# Design review: a nanobody against Evasin-1

Evasin-1, a chemokine-binding protein from the tick Rhipicephalus sanguineus, posed a problem of mixed chemistry. Its site set hydrophobic side chains beside acidic and basic ones, so a binder had to cover greasy surface without burying a charge that had no partner. Every verdict on binding here came from a prediction, with structures and outcomes alike computed rather than measured.

Target sequence: EDDEDYGDLGGCPFLVAENKTGYPTIVACKQDCNGTTETAPNGTRCFSIGDEGLRRMTANLPYDCPLGQCSNGDCIPKETYEVCYRRNWRDKKN

Starting nanobody: QVQLQESGGGLVQAGGSLRLSCTTSGFTVSSYTMSWFRQAPGEEREFVGAILALTGAADYADSVKGRFTISRDNAKNTFYLQMNSLKTEDTAVYYCARLAGKEVGGPFDVWGQGTQVTVSS

Co-folded model of the target and the binder:
């Protein structure tokens, strides 16, 4: 896929899973964008499923998603789960 | 062998109720996310609802929310769909299904044979 400069001087998009009402939560605490790594702030809420876990989800079906917090680029699981969904993210660049 | 068998379908008047059962064997029902789907003739199979293994949450398609309730009886290894306030558009073959594995993602890998629900006006 052609790269875009999501850093608009600093960032690239983190992939998200959503709760039932559409609230987004990132699925990885690092993103590599054209050789540059963006890291989510420590303490950011995340699902510890990764980009590949998100890709494996069937769109719009509910899943038990392991909740965690970002720490130095890693989503550290908290041993709790929330219901989350992959929405039609095929419409986003991946 | 892992098997699912639906029962409880039939003919019911609009506004009525039915309870579908999914009897499972070869696995512990509470260890997997279990779901109901339905398919009307000429339509794609439609998600109806699920009960999630880890959170224990039940989730439903908007078209049935408030009218349908999913439950399970772990002692009987059985999974249920209570359908109230039935409408003619609920007419379909109903299938129970098990999500593969416990990790996020993946297909539903075991399906029942289906049970017909017909709602007459």
């Amino acid at each position: 896929e052609d790269d875009e400069d999501y850093g608009d001087l600093g960032g690239c998009p983190f992939l998200v899973a959503e709760n039932k009402t559409g609230y987004p939560t990132i699925v990885a605490c690092k993103q590599d964008c054209n050789g540059t790594t963006e890291t989510a702030p420590n303490g950011t809420r995340c699902f510890s499923i990764g980009d590949e876990g998100l890709r494996r989800m069937t769109a719009n079906l509910p899943y038990d998603c392991p909740l965690g917090q970002c720490s130095n680029g890693d989503c550290i699981p908290k041993e709790t789960y929330e219901v989350c969904y992959r929405r039609n993210w095929r419409d986003k660049k991946n | 062998q892992v098997q699912l068998q639906e029962s409880g379908g039939g003919l019911v008047q609009a506004g009525g109720s039915l309870r579908l059962s999914c009897t499972t064997s070869g696995f512990t029902v509470s260890s997997y996310t279990m779901s109901w789907f339905r398919q009307a003739p000429g339509e794609e199979r439609e998600f109806v609802g699920a009960i999630l293994a880890l959170t224990g949450a039940a989730d439903y398609a908007d078209s049935v929310k408030g009218r349908f309730t999913i439950s399970r009886d772990n002692a009987k290894n059985t999974f249920y769909l209570q359908m109230n306030s039935l409408k003619t558009e609920d007419t379909a073959v109903y299938y129970c299904a098990r999500l593969a594995g416990k990790e996020v993602g993946g297909p539903f890998d075991v399906w029942g044979q289906g049970t017909q629900v017909t709602v007459s006006s």

Residues were numbered sequentially along each chain, not by an antibody scheme. In the starting model, the nanobody's second binding loop, CDR2, lay against the target strands carrying Asp64 and Tyr81. CDR3 reached target Ile49, Met57 and Tyr63, while binder Phe47 and Phe108 covered target Leu61. Each round began from the running best, initially this design.

## CDR2 and the target's strands

Round 1 combined Leu52 to Phe, Leu54 to Phe and Asp59 to Tyr, which together seemed unfavorable to predicted binding. Binder Leu52 had rested against target Pro62, Tyr63, Asp64 and Val83, while binder Asp59 had formed a salt bridge with target Lys20 and a hydrogen bond with target Tyr85. Added bulk or lost charge may have hurt, but the variant could not be placed reliably and no mutation could be singled out.

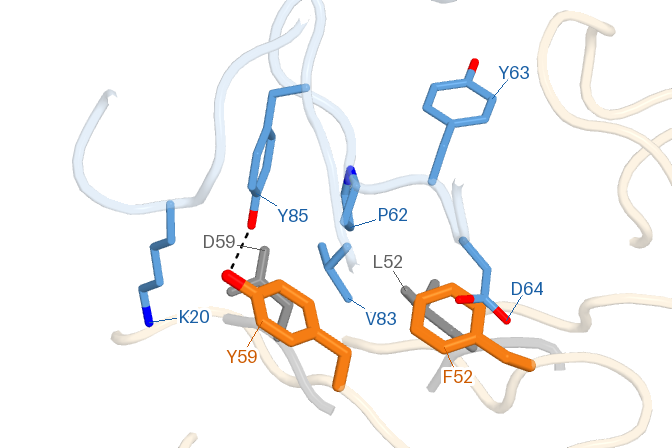
Asp59 to Tyr and Leu52 to Phe, with old side chains gray, new ones orange, and target residues including Lys20, Pro62 and Tyr85 blue. Only one of the repeated predictions is pictured each time, with dashes for its possible hydrogen bonds; a bond that most other predictions lack is treated as absent in the text.

In round 2, the Leu54 to Met variant was a better predicted binder than the running best, and replaced it. Both residues lay against target Asp64 and Tyr81 and hydrogen-bonded to that aspartate through their backbone. Flexible methionine may have fitted more easily, though the unchanged contacts did not explain the gain.

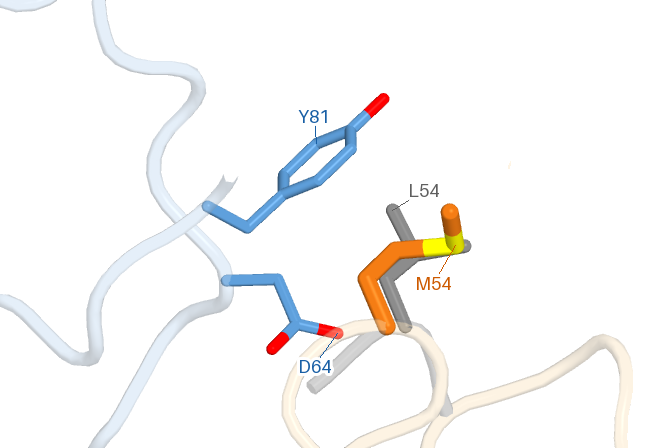
Leu54 to Met beside target Asp64 and Tyr81.

## The loops around target Tyr63 and Asp64

In the round 3 model, Met54 to Arg, Lys102 to Tyr and Glu103 to Tyr appeared to leave the nanobody far worse at binding. In CDR3, Lys102 had lacked a lasting partner and Glu103 had only grazed target Arg56. The mutations altered charge on both loops, but without a trustworthy pose the cause stayed unresolved.

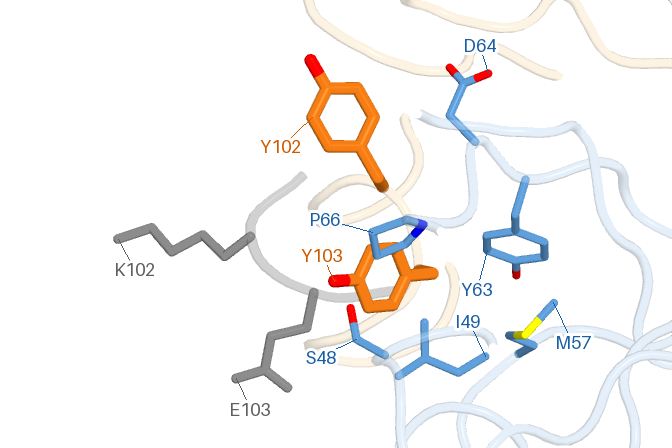
Glu103 to Tyr and Lys102 to Tyr near target Ile49, Met57 and Tyr63, with the old binder laid onto the new pose.

Round 4 brought Met54 to Leu, Ala58 to Thr and Leu99 to Tyr, a set that seemed favorable to computed binding and was carried forward whole. Binder position 54 kept its contacts, and position 58 had no steady partner before or after. In CDR3, Tyr99 met target Tyr63 as leucine had. An aromatic ring could suit that neighbor, but its contribution was never isolated.

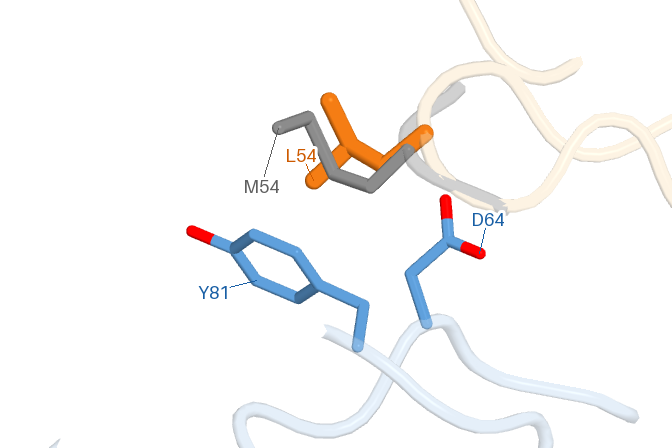
Met54 to Leu beside target Asp64 and Tyr81.

The Thr33 to Ser variant of round 5 was predicted to bind better than the running best and was kept. This CDR1 residue only brushed target Asp64 in either form. Serine retained the hydroxyl and shed a methyl group, but the contacts offered no clear reason for the improvement.

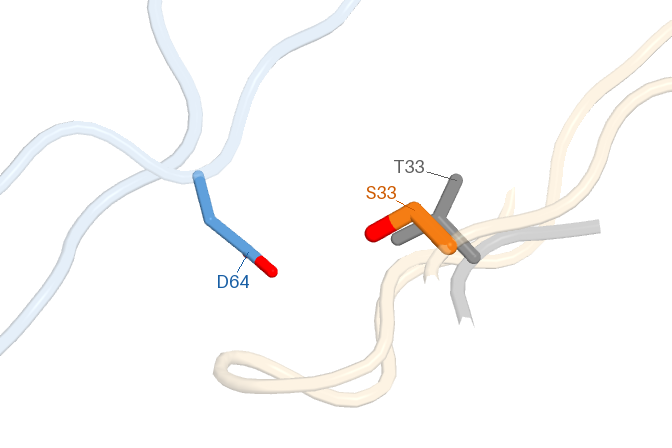
Thr33 to Ser near target Asp64.

As modelled in round 6, Leu54 to Lys left binding no better or worse, so leucine stayed. Lysine kept the backbone hydrogen bond to target Asp64 and the contact with target Tyr81, while some contacts shifted elsewhere. No salt bridge appeared, suggesting that its hydrocarbon stem simply stood in for leucine.

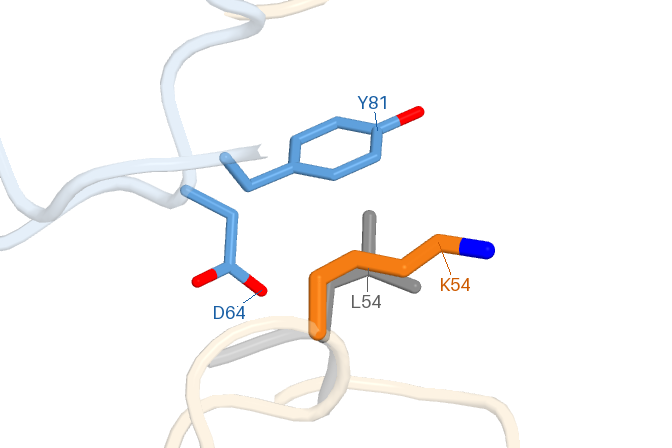
Leu54 to Lys beside target Asp64 and Tyr81.

## CDR3 and the helix at target Arg56

In round 7, Glu103 to Tyr seemed unfavorable to predicted binding. The glutamate had by then formed a salt bridge with target Arg56, whereas tyrosine lay against target Asp64, Pro66 and Tyr81. Binder Val104 also lost its backbone hydrogen bond to target Arg56 and its contact with target Met57 and Tyr63. The ring apparently drew the loop away from the helix.

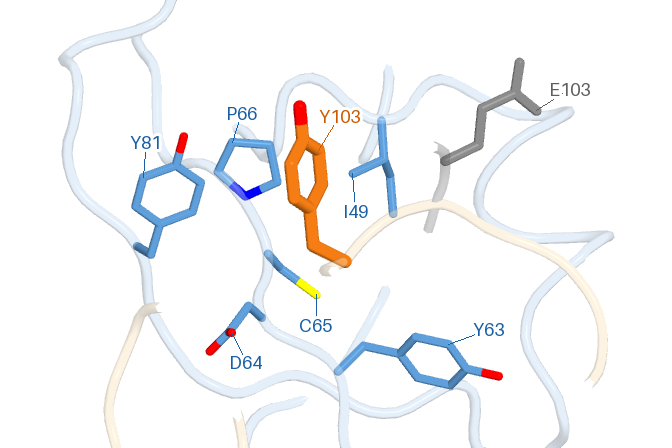
Glu103 to Tyr near target Asp64, Pro66 and Tyr81, with the old binder superimposed on the new pose.

Round 8's Val104 to Arg variant was a worse computed binder than the running best. Valine had nestled among target Ile49, Met57, Tyr63 and Cys65. Arginine instead touched target Pro66 and brought its positive charge near target Arg56, which lost its salt bridge to binder Glu103. Repulsion and the loss of hydrophobic contact probably both contributed.

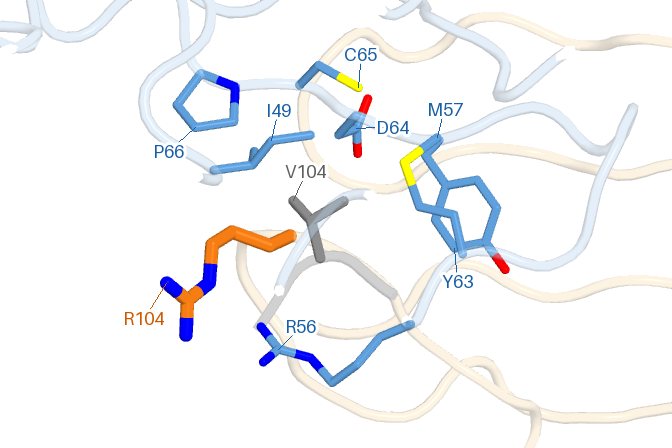
Val104 to Arg among target Ile49, Arg56, Met57, Tyr63 and Pro66.

In the round 9 model, Glu103 to Asp appeared to leave binding about the same and was not adopted. The shorter acid preserved the salt bridge to target Arg56. Binder Val104 slipped off target Met57 and Tyr63, but new contacts may have compensated, including a hydrogen bond between the backbones of binder Gly105 and target Met57.

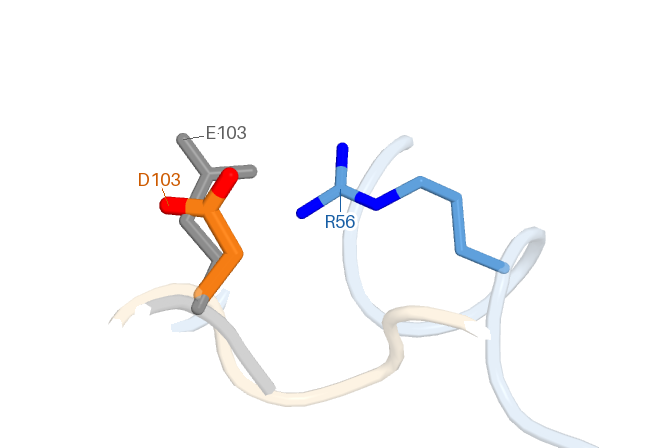
Glu103 to Asp beside target Arg56.

## CDR2 and CDR3 across the strands and helix

Round 10 placed Thr55 to Leu in the running best, where it seemed strongly unfavorable to predicted binding. Leucine kept the backbone hydrogen bond to target Asp64 and still lay against target Tyr81, Glu82 and Val83. It lacked the hydroxyl through which threonine had also bonded to that aspartate. Leaving a covered acid short of a partner was the likeliest cost, although contacts shifted elsewhere too.

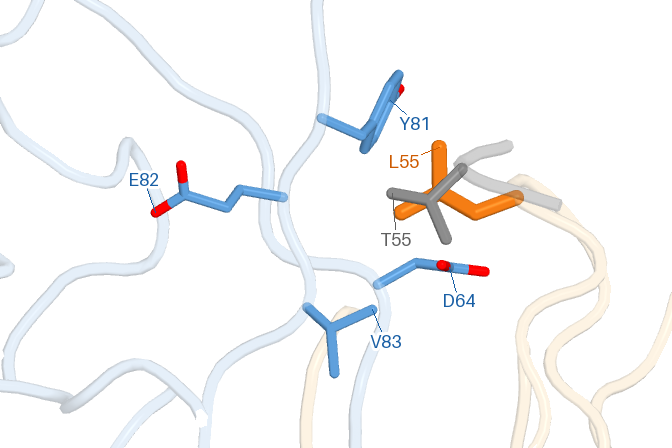
Thr55 to Leu against target Asp64, Tyr81, Glu82 and Val83.

In round 11, the Gly105 to Tyr variant was predicted to bind about as well as the running best, and glycine stayed. Where glycine had skimmed the surface, tyrosine spread over target Ile49, Gly53, Met57, Tyr63 and Pro66 and hydrogen-bonded to the backbone of target Asp64. Meanwhile, binder Glu103 lost its salt bridge, and binder Val104 lost contact with target Ile49 and its bond to target Arg56. Gains and losses apparently cancelled.

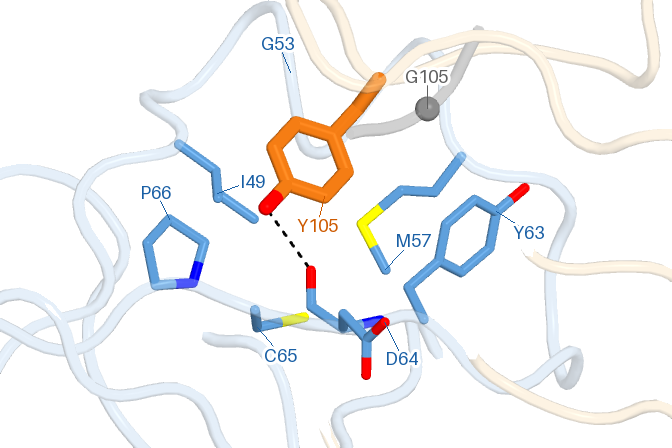
Gly105 to Tyr among target Ile49, Gly53, Met57, Tyr63 and Asp64.

As modelled in round 12, Leu52 to Arg left the nanobody far worse at binding. Leucine had occupied the patch formed by target Pro62, Tyr63, Asp64 and Val83, and the variant found no dependable placement. A long, charged side chain was probably hard to accommodate on this largely nonpolar surface.

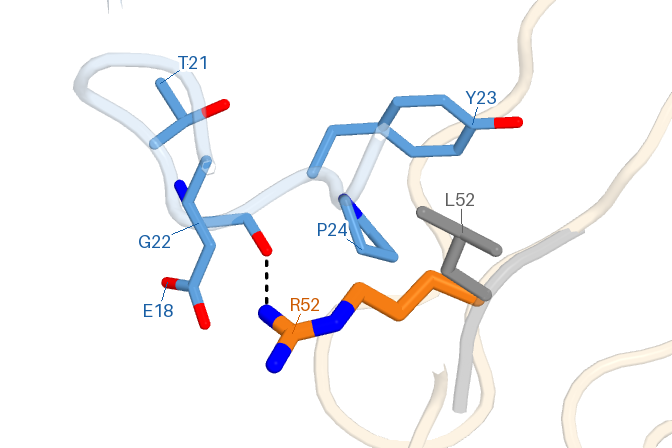
Leu52 to Arg near target Glu18, Thr21 and Tyr23, with the old binder laid onto the new pose.

In round 13, Gly106 to Ser seemed slightly favorable to computed binding and joined the running best. Both residues made only glancing contact with target Arg56. Serine may have restrained the flexible CDR3 backbone, but no new contact accounted for the small gain.

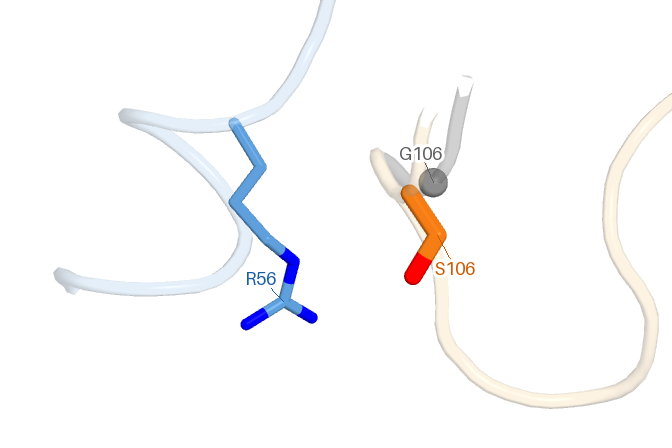
Gly106 to Ser near target Arg56.

Round 14's Leu54 to Phe variant was about as good a predicted binder as the running best and was not kept. Phenylalanine retained the contacts with target Asp64 and Tyr81, including the backbone hydrogen bond. This tolerance suggested that the other mutations had driven the decline in round 1, although the surrounding sequence had since changed.

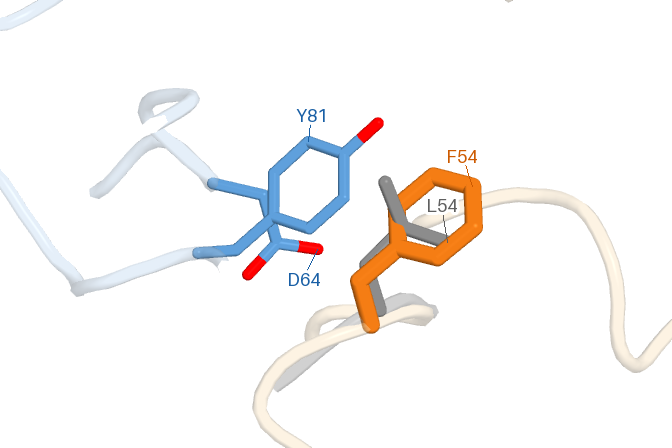
Leu54 to Phe beside target Asp64 and Tyr81.

## The CDR3 residues flanking Val104

In the round 15 model, Ser106 to Thr appeared to make binding no better or worse, and serine stayed. Threonine likewise only brushed target Arg56, while binder Val104 gained contact with target Cys65. There seemed to be room for an extra methyl group at this edge of the interface.

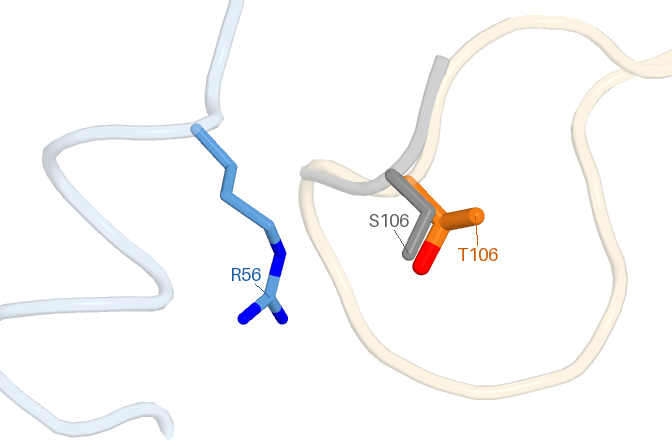
Ser106 to Thr near target Arg56.

Ser106 to Pro, in round 16, seemed unfavorable to predicted binding. Proline held no steady contact, and binder Val104 lost its hold on target Ile49 and Met57 along with its backbone bond to target Arg56. Since glycine, serine and threonine had all fitted here, proline's constrained backbone probably reshaped the loop.

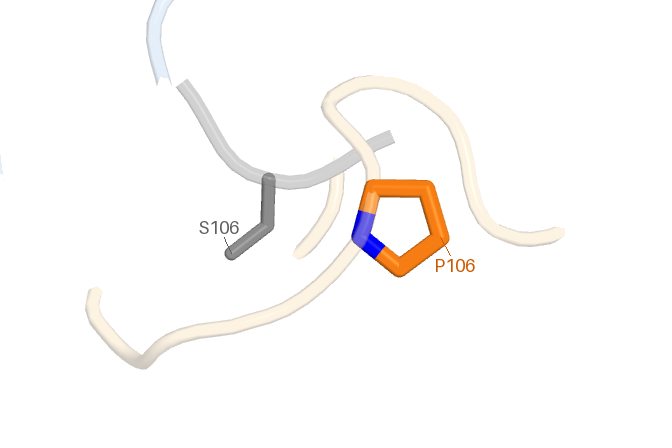
Ser106 to Pro, with the old binder laid onto the new pose and no target residue close enough to draw.

Round 17's variant, carrying Tyr99 to Ser, Glu103 to Tyr and Gly105 to Ser, was a far worse computed binder than the running best. Binder Tyr99 had leaned on target Tyr63 and hydrogen-bonded to the backbone of target Pro62, while binder Glu103 had rested against target Arg56. Neither replacement kept a steady contact, though binder Ser105 reached that arginine. Losing the ring at position 99 plausibly mattered, but Glu103 to Tyr had already hurt on its own.

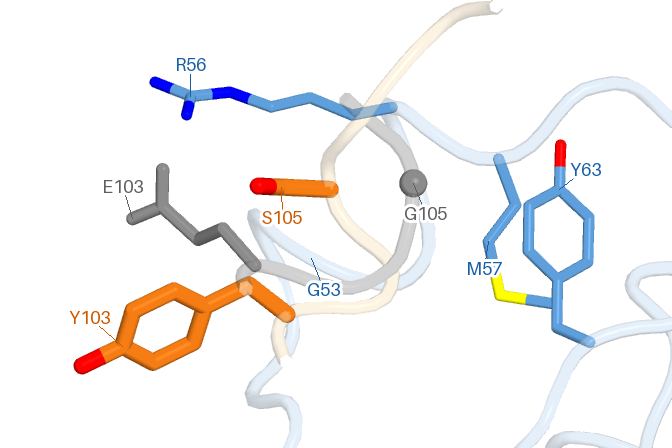
Gly105 to Ser and Glu103 to Tyr with target Gly53, Arg56, Met57 and Tyr63.

## Polar contacts at target Asp64 and Lys20

As modelled in round 18, Thr55 to Gln left the nanobody far worse at binding. Glutamine lost the side-chain and backbone hydrogen bonds to target Asp64 and scarcely reached target Tyr81, Glu82 and Val83. Binder Ala53 lost its backbone bond too, and binder Leu52 lost part of its packing. Taken with round 10, this suggested a need for threonine's short reach and hydroxyl together.

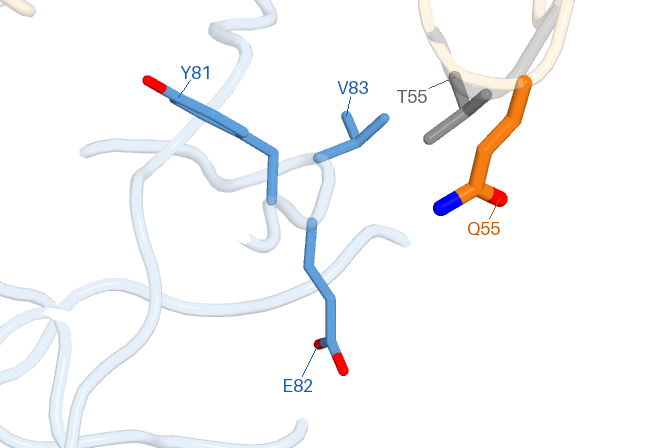
Thr55 to Gln near target Tyr81, Glu82 and Val83, with the old binder superimposed on the new pose.

Round 19 combined Asp59 to Trp, Glu103 to Asp and Gly105 to Leu, which seemed strongly unfavorable to predicted binding. No reliable pose emerged. Aspartate at binder position 103 and a bulky residue at 105 had each been tolerated, so suspicion fell on losing the links from binder Asp59 to target Lys20 and Tyr85. That mutation was never tested alone.

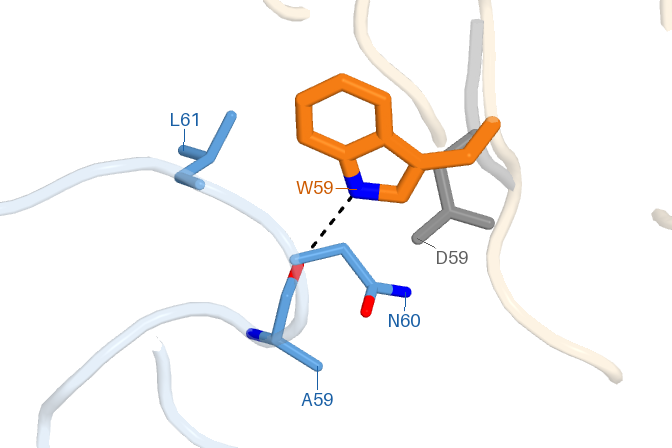
Asp59 to Trp near target Ala59, Asn60 and Leu61, with the old binder laid onto the new pose.

## The interface as a whole

The overall best was the round 13 design, which differed from the start by Thr33 to Ser, Ala58 to Thr, Leu99 to Tyr and Gly106 to Ser. It was predicted to bind far better than the starting nanobody, and its interface was modelled with confidence.

Final nanobody: QVQLQESGGGLVQAGGSLRLSCTTSGFTVSSYSMSWFRQAPGEEREFVGAILALTGATDYADSVKGRFTISRDNAKNTFYLQMNSLKTEDTAVYYCARYAGKEVGSPFDVWGQGTQVTVSS

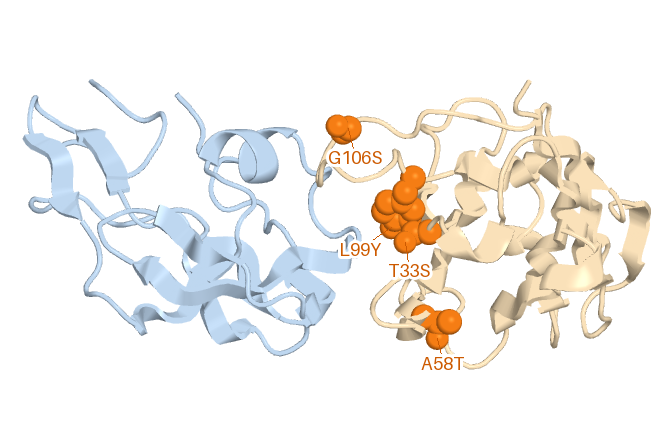
The final complex, with the target pale blue, the binder pale orange and side chains that differ from the start as orange spheres.

The predictions favored a CDR2 that met target Asp64 with the backbone of binder positions 53 to 55 and the hydroxyl of Thr55. They favored hydrophobic leucine at binder position 52 and, less certainly, an acid at 59 facing target Lys20. Binder position 54 accepted varied side chains, with methionine ahead of leucine in their only direct comparison.

In CDR3, the favored arrangement set compact, nonpolar Val104 against target Ile49, an acid at binder position 103 near target Arg56, and probably tyrosine at 99 beside target Tyr63. Serine suited the binder's peripheral positions 33 and 106, while its Phe47 and Phe108 covered target Leu61 but were never varied. The changes to avoid in the binder, on these predictions, were arginine at 52 or 104, leucine or glutamine at 55, tyrosine at 103 and proline at 106.